The target is a secretion system C-terminal sorting domain-containing protein from Flavobacteriales. Its site spans strands bearing Glu24, Leu26, Trp28, Phe32, Gln33 and Met35, and loops bearing Tyr31, Pro36, Asn37, Leu53, Asp54, Tyr106 and Asn107.

Target sequence: MLKKLLIVCLFSSLINPLKATIHEILVWNGYFQFMPNELPSVLLGDTIQWLPLDAPTMVHTITSTNIPSGAMPFDQIWQAPADTFFQYIPTHVGFYEYECTPHVNYNMVGSFTVNGTPGVEEVSLELSDLVYPNPASNSLSFKSNFMNYDFKIFDLNGSLVMNGISSNNIDISDLRSGVYHLILIMDKPKKIRLIII

The binder, an 82-residue minibinder with three helices, is the first working design.

Starting sequence: SKAAIAKFKEMKNRVDDLYLEKGSYKQQLEAAEAAGDDPELEEELEELMEETLDKVYEAMDAAEEFVKENGMTKDEIGEANQ

Modelled complex:
Amino acid sequence: MLKKLLIVCLFSSLINPLKATIHEILVWNGYFQFMPNELPSVLLGDTIQWLPLDAPTMVHTITSTNIPSGAMPFDQIWQAPADTFFQYIPTHVGFYEYECTPHVNYNMVGSFTVNGTPGVEEVSLELSDLVYPNPASNSLSFKSNFMNYDFKIFDLNGSLVMNGISSNNIDISDLRSGVYHLILIMDKPKKIRLIII
Amino acid sequence: SKAAIAKFKEMKNRVDDLYLEKGSYKQQLEAAEAAGDDPELEEELEELMEETLDKVYEAMDAAEEFVKENGMTKDEIGEANQ
Repeated sequence: MLKKLLIVCLFSSLINPLKATIHEILVWNGYFQFMPNELPSVLLGDTIQWLPLDAPTMVHTITSTNIPSGAMPFDQIWQAPADTFFQYIPTHVGFYEYECTPHVNYNMVGSFTVNGTPGVEEVSLELSDLVYPNPASNSLSFKSNFMNYDFKIFDLNGSLVMNGISSNNIDISDLRSGVYHLILIMDKPKKIRLIII
Repeated sequence: SKAAIAKFKEMKNRVDDLYLEKGSYKQQLEAAEAAGDDPELEEELEELMEETLDKVYEAMDAAEEFVKENGMTKDEIGEANQ
């Protein structure tokens, strides 16, 4: 028991401290361009910051157009001198498009792709496991902080084989031995590989 | 002119590529700082960032001078963004 607690604490202490990145996009006012016009690798928790490359001589905007469902839209006026600073912290994985609305005819547009922060969150889940035992034979238990949510179990063909409400005693004795996917439906869905023996 | 638009588009793309390159060195520097075990790499990445940023400004100045020398209009500048 004590050795397990020490291992968990050590792994938690050794989680790579990923520093949030500030991605800088320059606004080239006189040339109708966001630079770079495409950011391919933004991580959840990073900051997007627009900065003036040149002093604004006209009115621009930084206006979201096509963003992931549930993401906060943005519509920032950009003109000198009061409005040449803007930050956005994306909270949703996906592809974000934005424009300068007055100058869309000059293709003054930009985009960025937000990826999840894999490794850190996935490593923590693997070390703590949502359910036990895994491999399992007749029953599963969800850990206490994952109880009372909807769950689904799929076989490798994608067929739903079981669903229910997570608890400390789920009867799986009717499932054949094999590999399954278990999805726990929370604000951020959790997915694990379930092995039934 | 079509030739001026095409050349300016080429110059813009170079500026964009250089600024992406600078951003890549920034990300690598942040990873190296978090690891904390290679101060020589940190110094190299800082130098690369500075050198690349200098190239960004030089390329931007060249593109702006090209626009002035060729009398490019706003519509022509905008077309080069296509």

All structures and binding outcomes here are computational estimates, and none has been measured. Each step mutates the working design and is judged against it.

## Step 1: K22R + M60N + E64S + K74V

For K22R + M60N + E64S + K74V, the predicted binding verdict is unfavorable. In helix 2, Met60 lies against the target's Trp28, Met35 and Leu53; Asn60 hydrogen-bonds to Trp28 but loses Met35. Ser64 gives up the glutamate's contacts with Trp28 and Tyr31. Arg22 and Val74 keep their predecessors' partners, which suggests the cost lies in helix 2, although no mutation is isolated. The set is discarded.

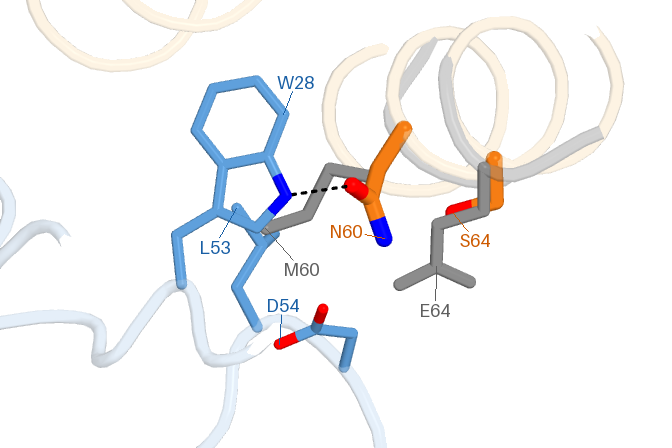
M60N and E64S near Trp28, Leu53 and Asp54, with the old binder overlaid on the new pose; old side chains are gray, new ones orange and target residues blue. Only one of the repeated predictions is pictured each time, with dashes for its possible hydrogen bonds; some don't hold up in repeat predictions, and the text doesn't count them.

## Step 2: K74H

Modelling places K74H above the working design. In helix 3, lysine and histidine both rest against the target's Phe32 and Tyr106. Since the partners are unchanged, one can only infer that a flat ring suits these aromatics better than a flexible, charged chain. His74 is carried forward.

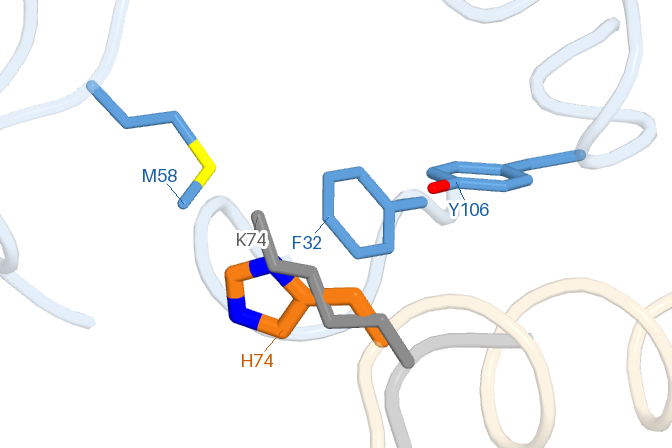
K74H with the target's Phe32, Met58 and Tyr106.

## Step 3: K12Q

K12Q is expected to make a poorer binder. In helix 1, Gln12 touches and hydrogen-bonds to the target's Gln33 just as lysine does, and the binder's Tyr19 even gains a hydrogen bond to the target's Glu24. The contacts do not explain the decline. Lys12 stays.

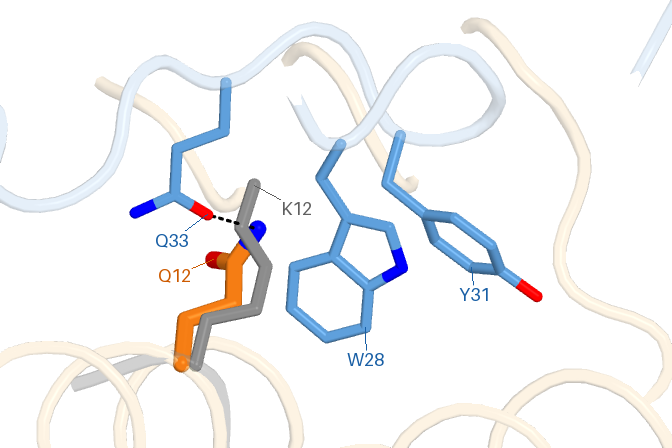
K12Q with the target's Trp28, Tyr31 and Gln33.

## Step 4: M60K

With M60K, the binder is predicted to bind more tightly. Lysine's hydrocarbon stem covers the target's Trp28 and Leu53 as methionine does, and its positive tip may suit the nearby Asp54, though no salt bridge appears. The pose also shifts, letting the binder's Tyr19 hydrogen-bond to Glu24 and its Gly78 backbone to Asn107. Lys60 is adopted.

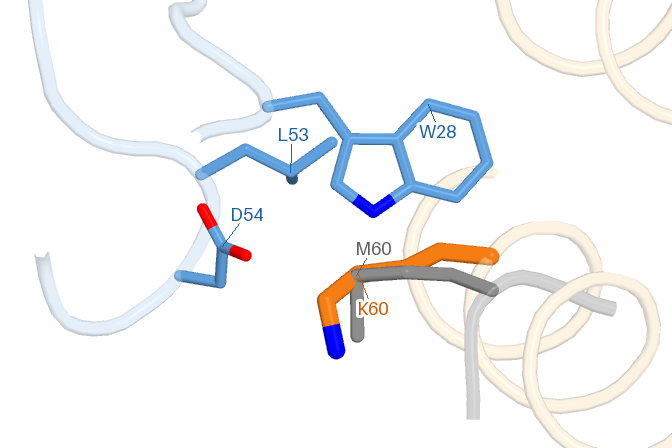
M60K with the target's Trp28, Leu53 and Asp54.

## Step 5: A35K

A35K is a probable wash in the model. Ala35, in helix 1, only grazes the target's Ser12 and Asn16, and lysine finds no lasting partner. So peripheral a position apparently has little to gain or lose. Alanine remains.

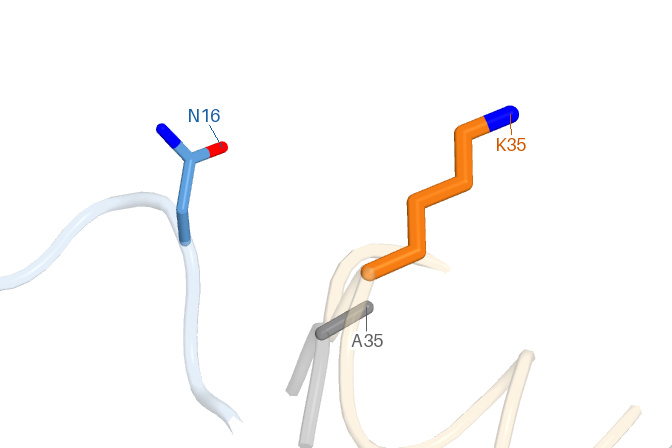
A35K with the target's Asn16.

## Step 6: Q27S

Swapped into the working design, Q27S leaves predicted binding about the same. Gln27, also in helix 1, now merely brushes the target's Thr21 and His23, and serine makes no stable contact. The binder shifts and its Gly78 loses the bond to Asn107, at no evident cost. Gln27 is retained.

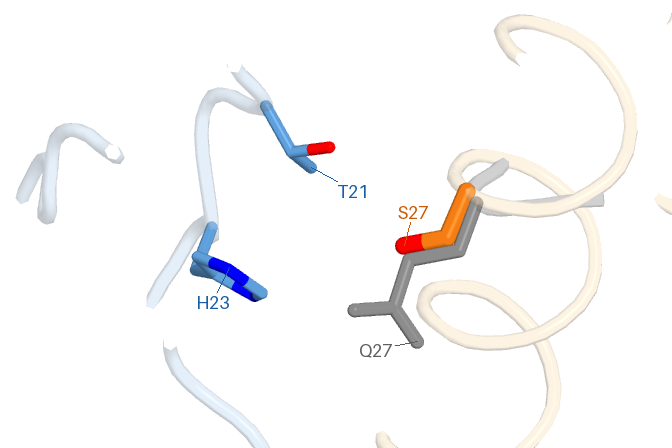
Q27S, overlaid on the new pose, with the target's Thr21 and His23.

## Step 7: Y19W

For Y19W, the computed verdict is favorable. Tyr19, in helix 1, hydrogen-bonds to the target's Glu24 and lies against Glu24, Leu26 and Pro36. Tryptophan gives up Pro36, keeps the other two and bonds to the backbone of Glu24. The indole plausibly suits this strand by pairing a broad nonpolar face with a donor for an exposed carbonyl. Trp19 joins the working design.

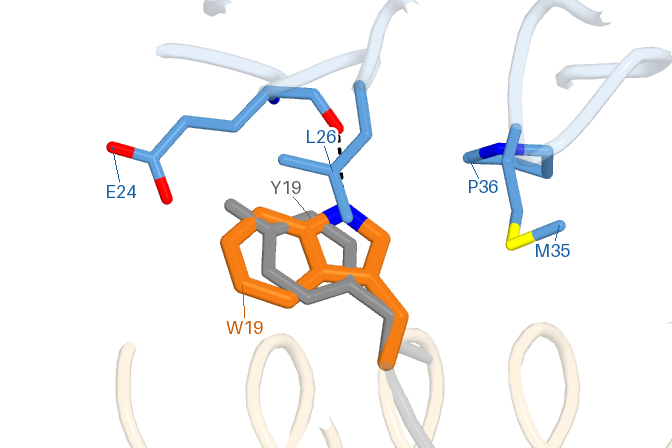
Y19W, overlaid on the new pose, with the target's Glu24, Leu26, Met35 and Pro36.

## Step 8: L20Y + K22R + V56M + K60P

Modelling puts L20Y + K22R + V56M + K60P far below the working design. Lys60 by now touches the target's Trp28, Leu53 and Asp54, whereas proline keeps only Asp54. Tyr20 loses leucine's contact with Pro36, Met56 only skims Leu26 and Leu53, and Arg22 preserves the salt bridge to Glu24. Proline, lacking a backbone NH, may distort helix 2, but it cannot be blamed alone. None is kept.

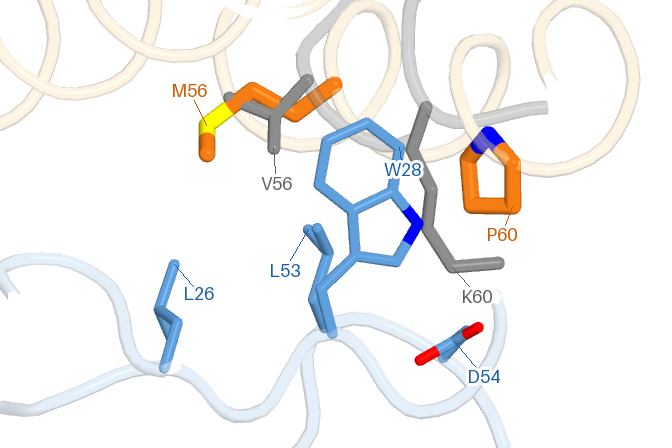
K60P and V56M, overlaid on the new pose, with the target's Leu26, Trp28, Leu53 and Asp54.

## Step 9: E64D

E64D yields a binder predicted to be roughly equivalent. Glu64 hydrogen-bonds to the target's Trp28 and touches Trp28 and Tyr31, but sits near the like-charged Asp54. The shorter aspartate leaves Trp28 and bonds to Tyr31 instead, avoiding that close approach. Gains and losses seem to cancel, and Glu64 stays.

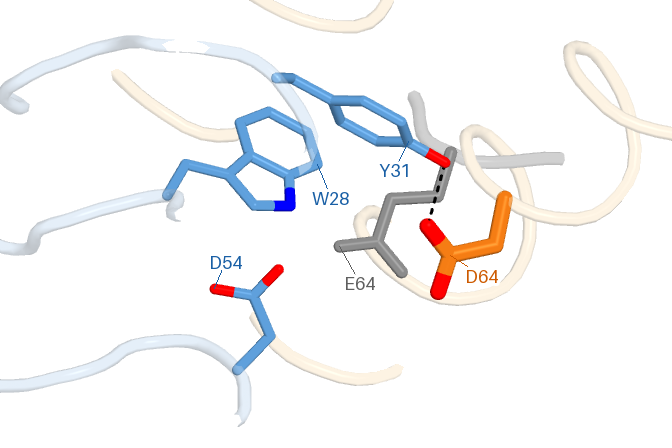
E64D with the target's Trp28, Tyr31 and Asp54.

## Step 10: E44Y + L45V + E64L + G78T

With E44Y + L45V + E64L + G78T, predicted binding is far weaker. No reliable pose emerges, so the new contacts are unknown. Binder positions 44 and 45 start with no firm target partner. Leucine cannot reproduce Glu64's hydrogen bond to the target's Trp28, and threonine adds bulk where Gly78 approaches Asn107; either might contribute. The set is dropped.

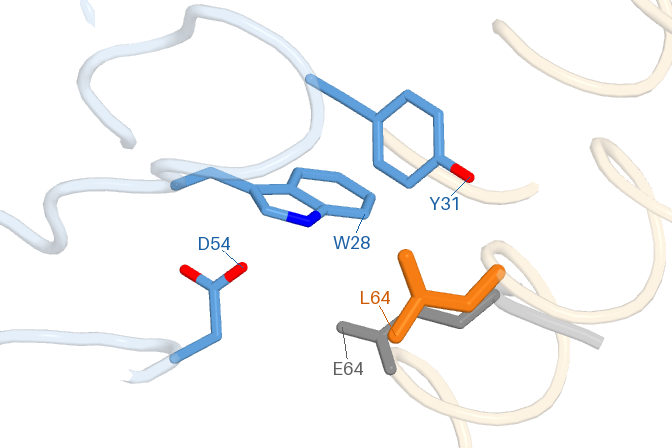
E64L with the target's Trp28, Tyr31 and Asp54.

## Step 11: E44K + L45M + K60L + G78A

E44K + L45M + K60L + G78A is a probable impairment in the model. Positions 44 and 45 remain off the interface. Leu60 keeps the target's Trp28 and Leu53 but trades Asp54 for Met35, while Ala78 meets Tyr106 in place of glycine's bond to Asn107. The binder's Phe8 also slips off Tyr31. The result fits a preference for lysine at 60 without proving it, and the working design stands.

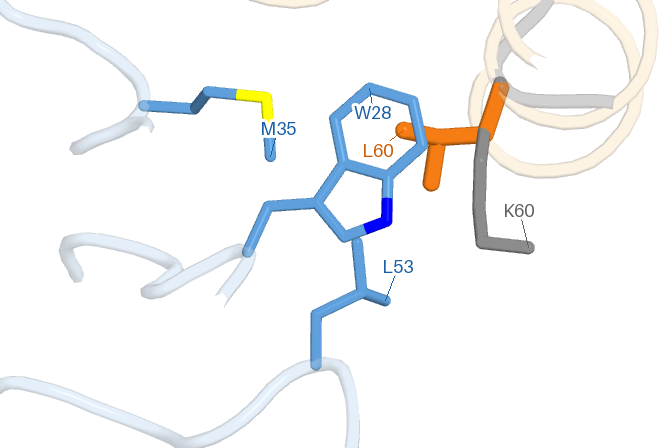
K60L, overlaid on the new pose, with the target's Trp28, Met35 and Leu53.

## Step 12: L45V + H74F + G78I + N81V

Introducing L45V + H74F + G78I + N81V sharply impairs predicted binding. In helix 3, Asn81 hydrogen-bonds to the backbone of the target's Tyr31, Phe32 and Tyr106; valine manages only a bond from its own backbone to Gln33. Ile78 loses Asn107 and joins Phe74 against Phe32 and Tyr106, while Val45 stays out of contact. The added nonpolar surface seems a poor exchange for the polar network, though the effects cannot be separated. All four are discarded.

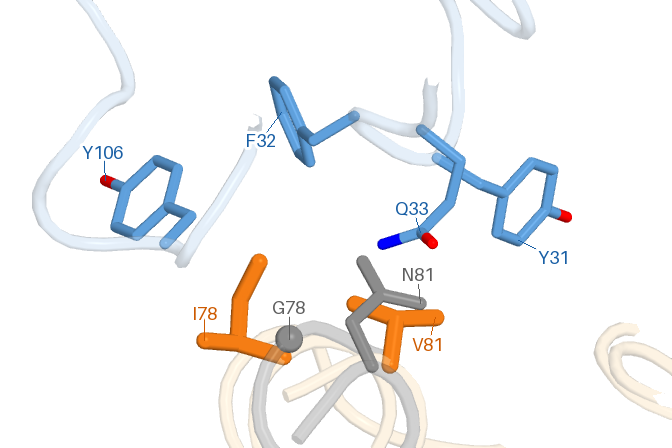
N81V and G78I, overlaid on the new pose, with the target's Tyr31, Phe32, Gln33 and Tyr106.

## Step 13: K12S + V15I + D16Q + G23Q

For K12S + V15I + D16Q + G23Q, all in helix 1, the predicted verdict is favorable. Ser12 keeps the hydrogen bond to the target's Gln33 but leaves Trp28, which the binder's Phe8 now reaches as the pose shifts. Ile15 brings an extra carbon to valine's partners, Trp28 and Met35. Gln16 keeps Pro36, loses Met35 and bonds to Asn37, and Gln23 touches Glu24 where glycine had no partner. The helix appears to fit more closely, but the credit belongs to the set, which is carried forward.

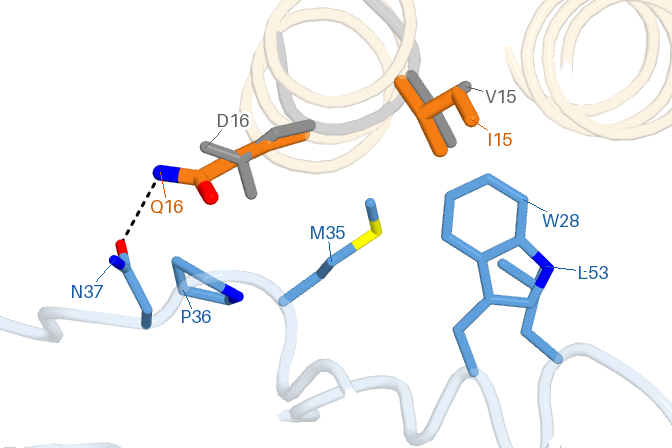
D16Q and V15I, overlaid on the new pose, with the target's Trp28, Met35, Pro36, Asn37 and Leu53.

## Step 14: F8Y + D38S + D75L + G78P

Modelling ranks F8Y + D38S + D75L + G78P below the working design. Tyr8 keeps phenylalanine's contacts with the target's Trp28 and Tyr31 and adds a hydrogen bond to Gln33. Loop position 38 stays off the interface, and Leu75 loses a faint contact with Tyr106. Pro78 touches Tyr106 but forfeits the bond to Asn107 and may strain helix 3. Tyrosine's own effect is unresolved, and the set is dropped.

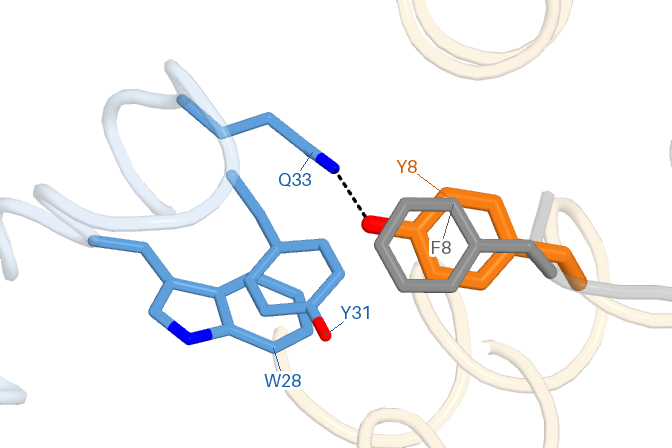
F8Y with the target's Trp28, Tyr31 and Gln33.

## Step 15: F8N

F8N is expected to make a poorer binder. Phe8 nestles against the target's Trp28 and Tyr31, whereas the small, polar asparagine holds neither and the pose shifts. Losing that aromatic packing is the likely cause. Phe8 stays.

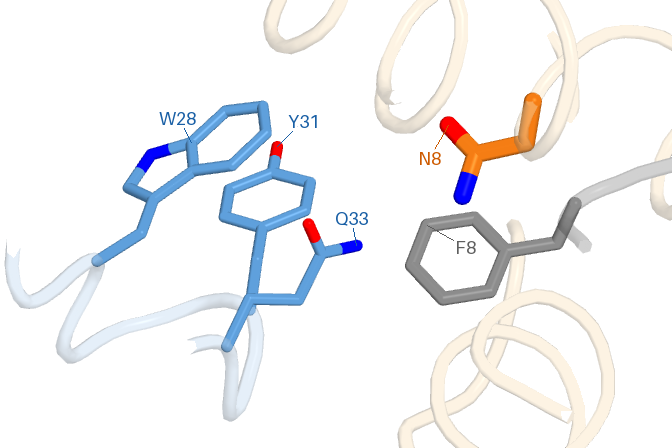
F8N with the target's Trp28, Tyr31 and Gln33.

## The resulting design

The best design comes from step 13 and carries K12S + V15I + D16Q + Y19W + G23Q + M60K + K74H. It is predicted to bind far better than the starting design, with a confidently modelled interface.

Final sequence: SKAAIAKFKEMSNRIQDLWLEKQSYKQQLEAAEAAGDDPELEEELEELMEETLDKVYEAKDAAEEFVKENGMTHDEIGEANQ

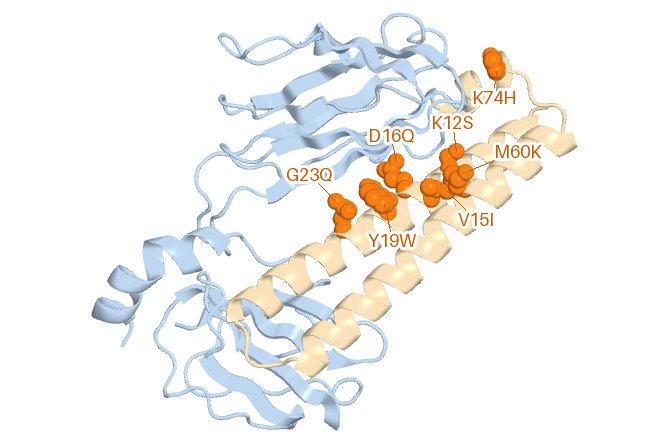
The whole final complex, with the target pale blue, the binder pale orange and side chains that differ from the start as orange spheres.

## What the target wants

Around the target's Trp28, Tyr31 and Met35, the predictions favor nonpolar cover: an aromatic ring at binder position 8, supported by a branched aliphatic residue at 15. Single mutations support tryptophan at 19 against Glu24 and Leu26, lysine at 60 across Trp28 and Leu53 near Asp54, and histidine at 74 against Phe32 and Tyr106.

Polar contacts complete the modelled interface. Lys22 and Lys26 of the binder pair with the target's Glu24, either acidic residue serves at 64, and Asn81 bonds to the target's backbone. Ser12, Ile15, Gln16 and Gln23 are favored as a group, while positions 27 and 35 tolerate the changes tried.

The predictions argue against asparagine at 8 and glutamine at 12. Less certainly, because the evidence comes from combined mutations, they disfavor proline within the contacting helices, nonpolar replacements at 64 or 81, and larger residues in place of Gly78.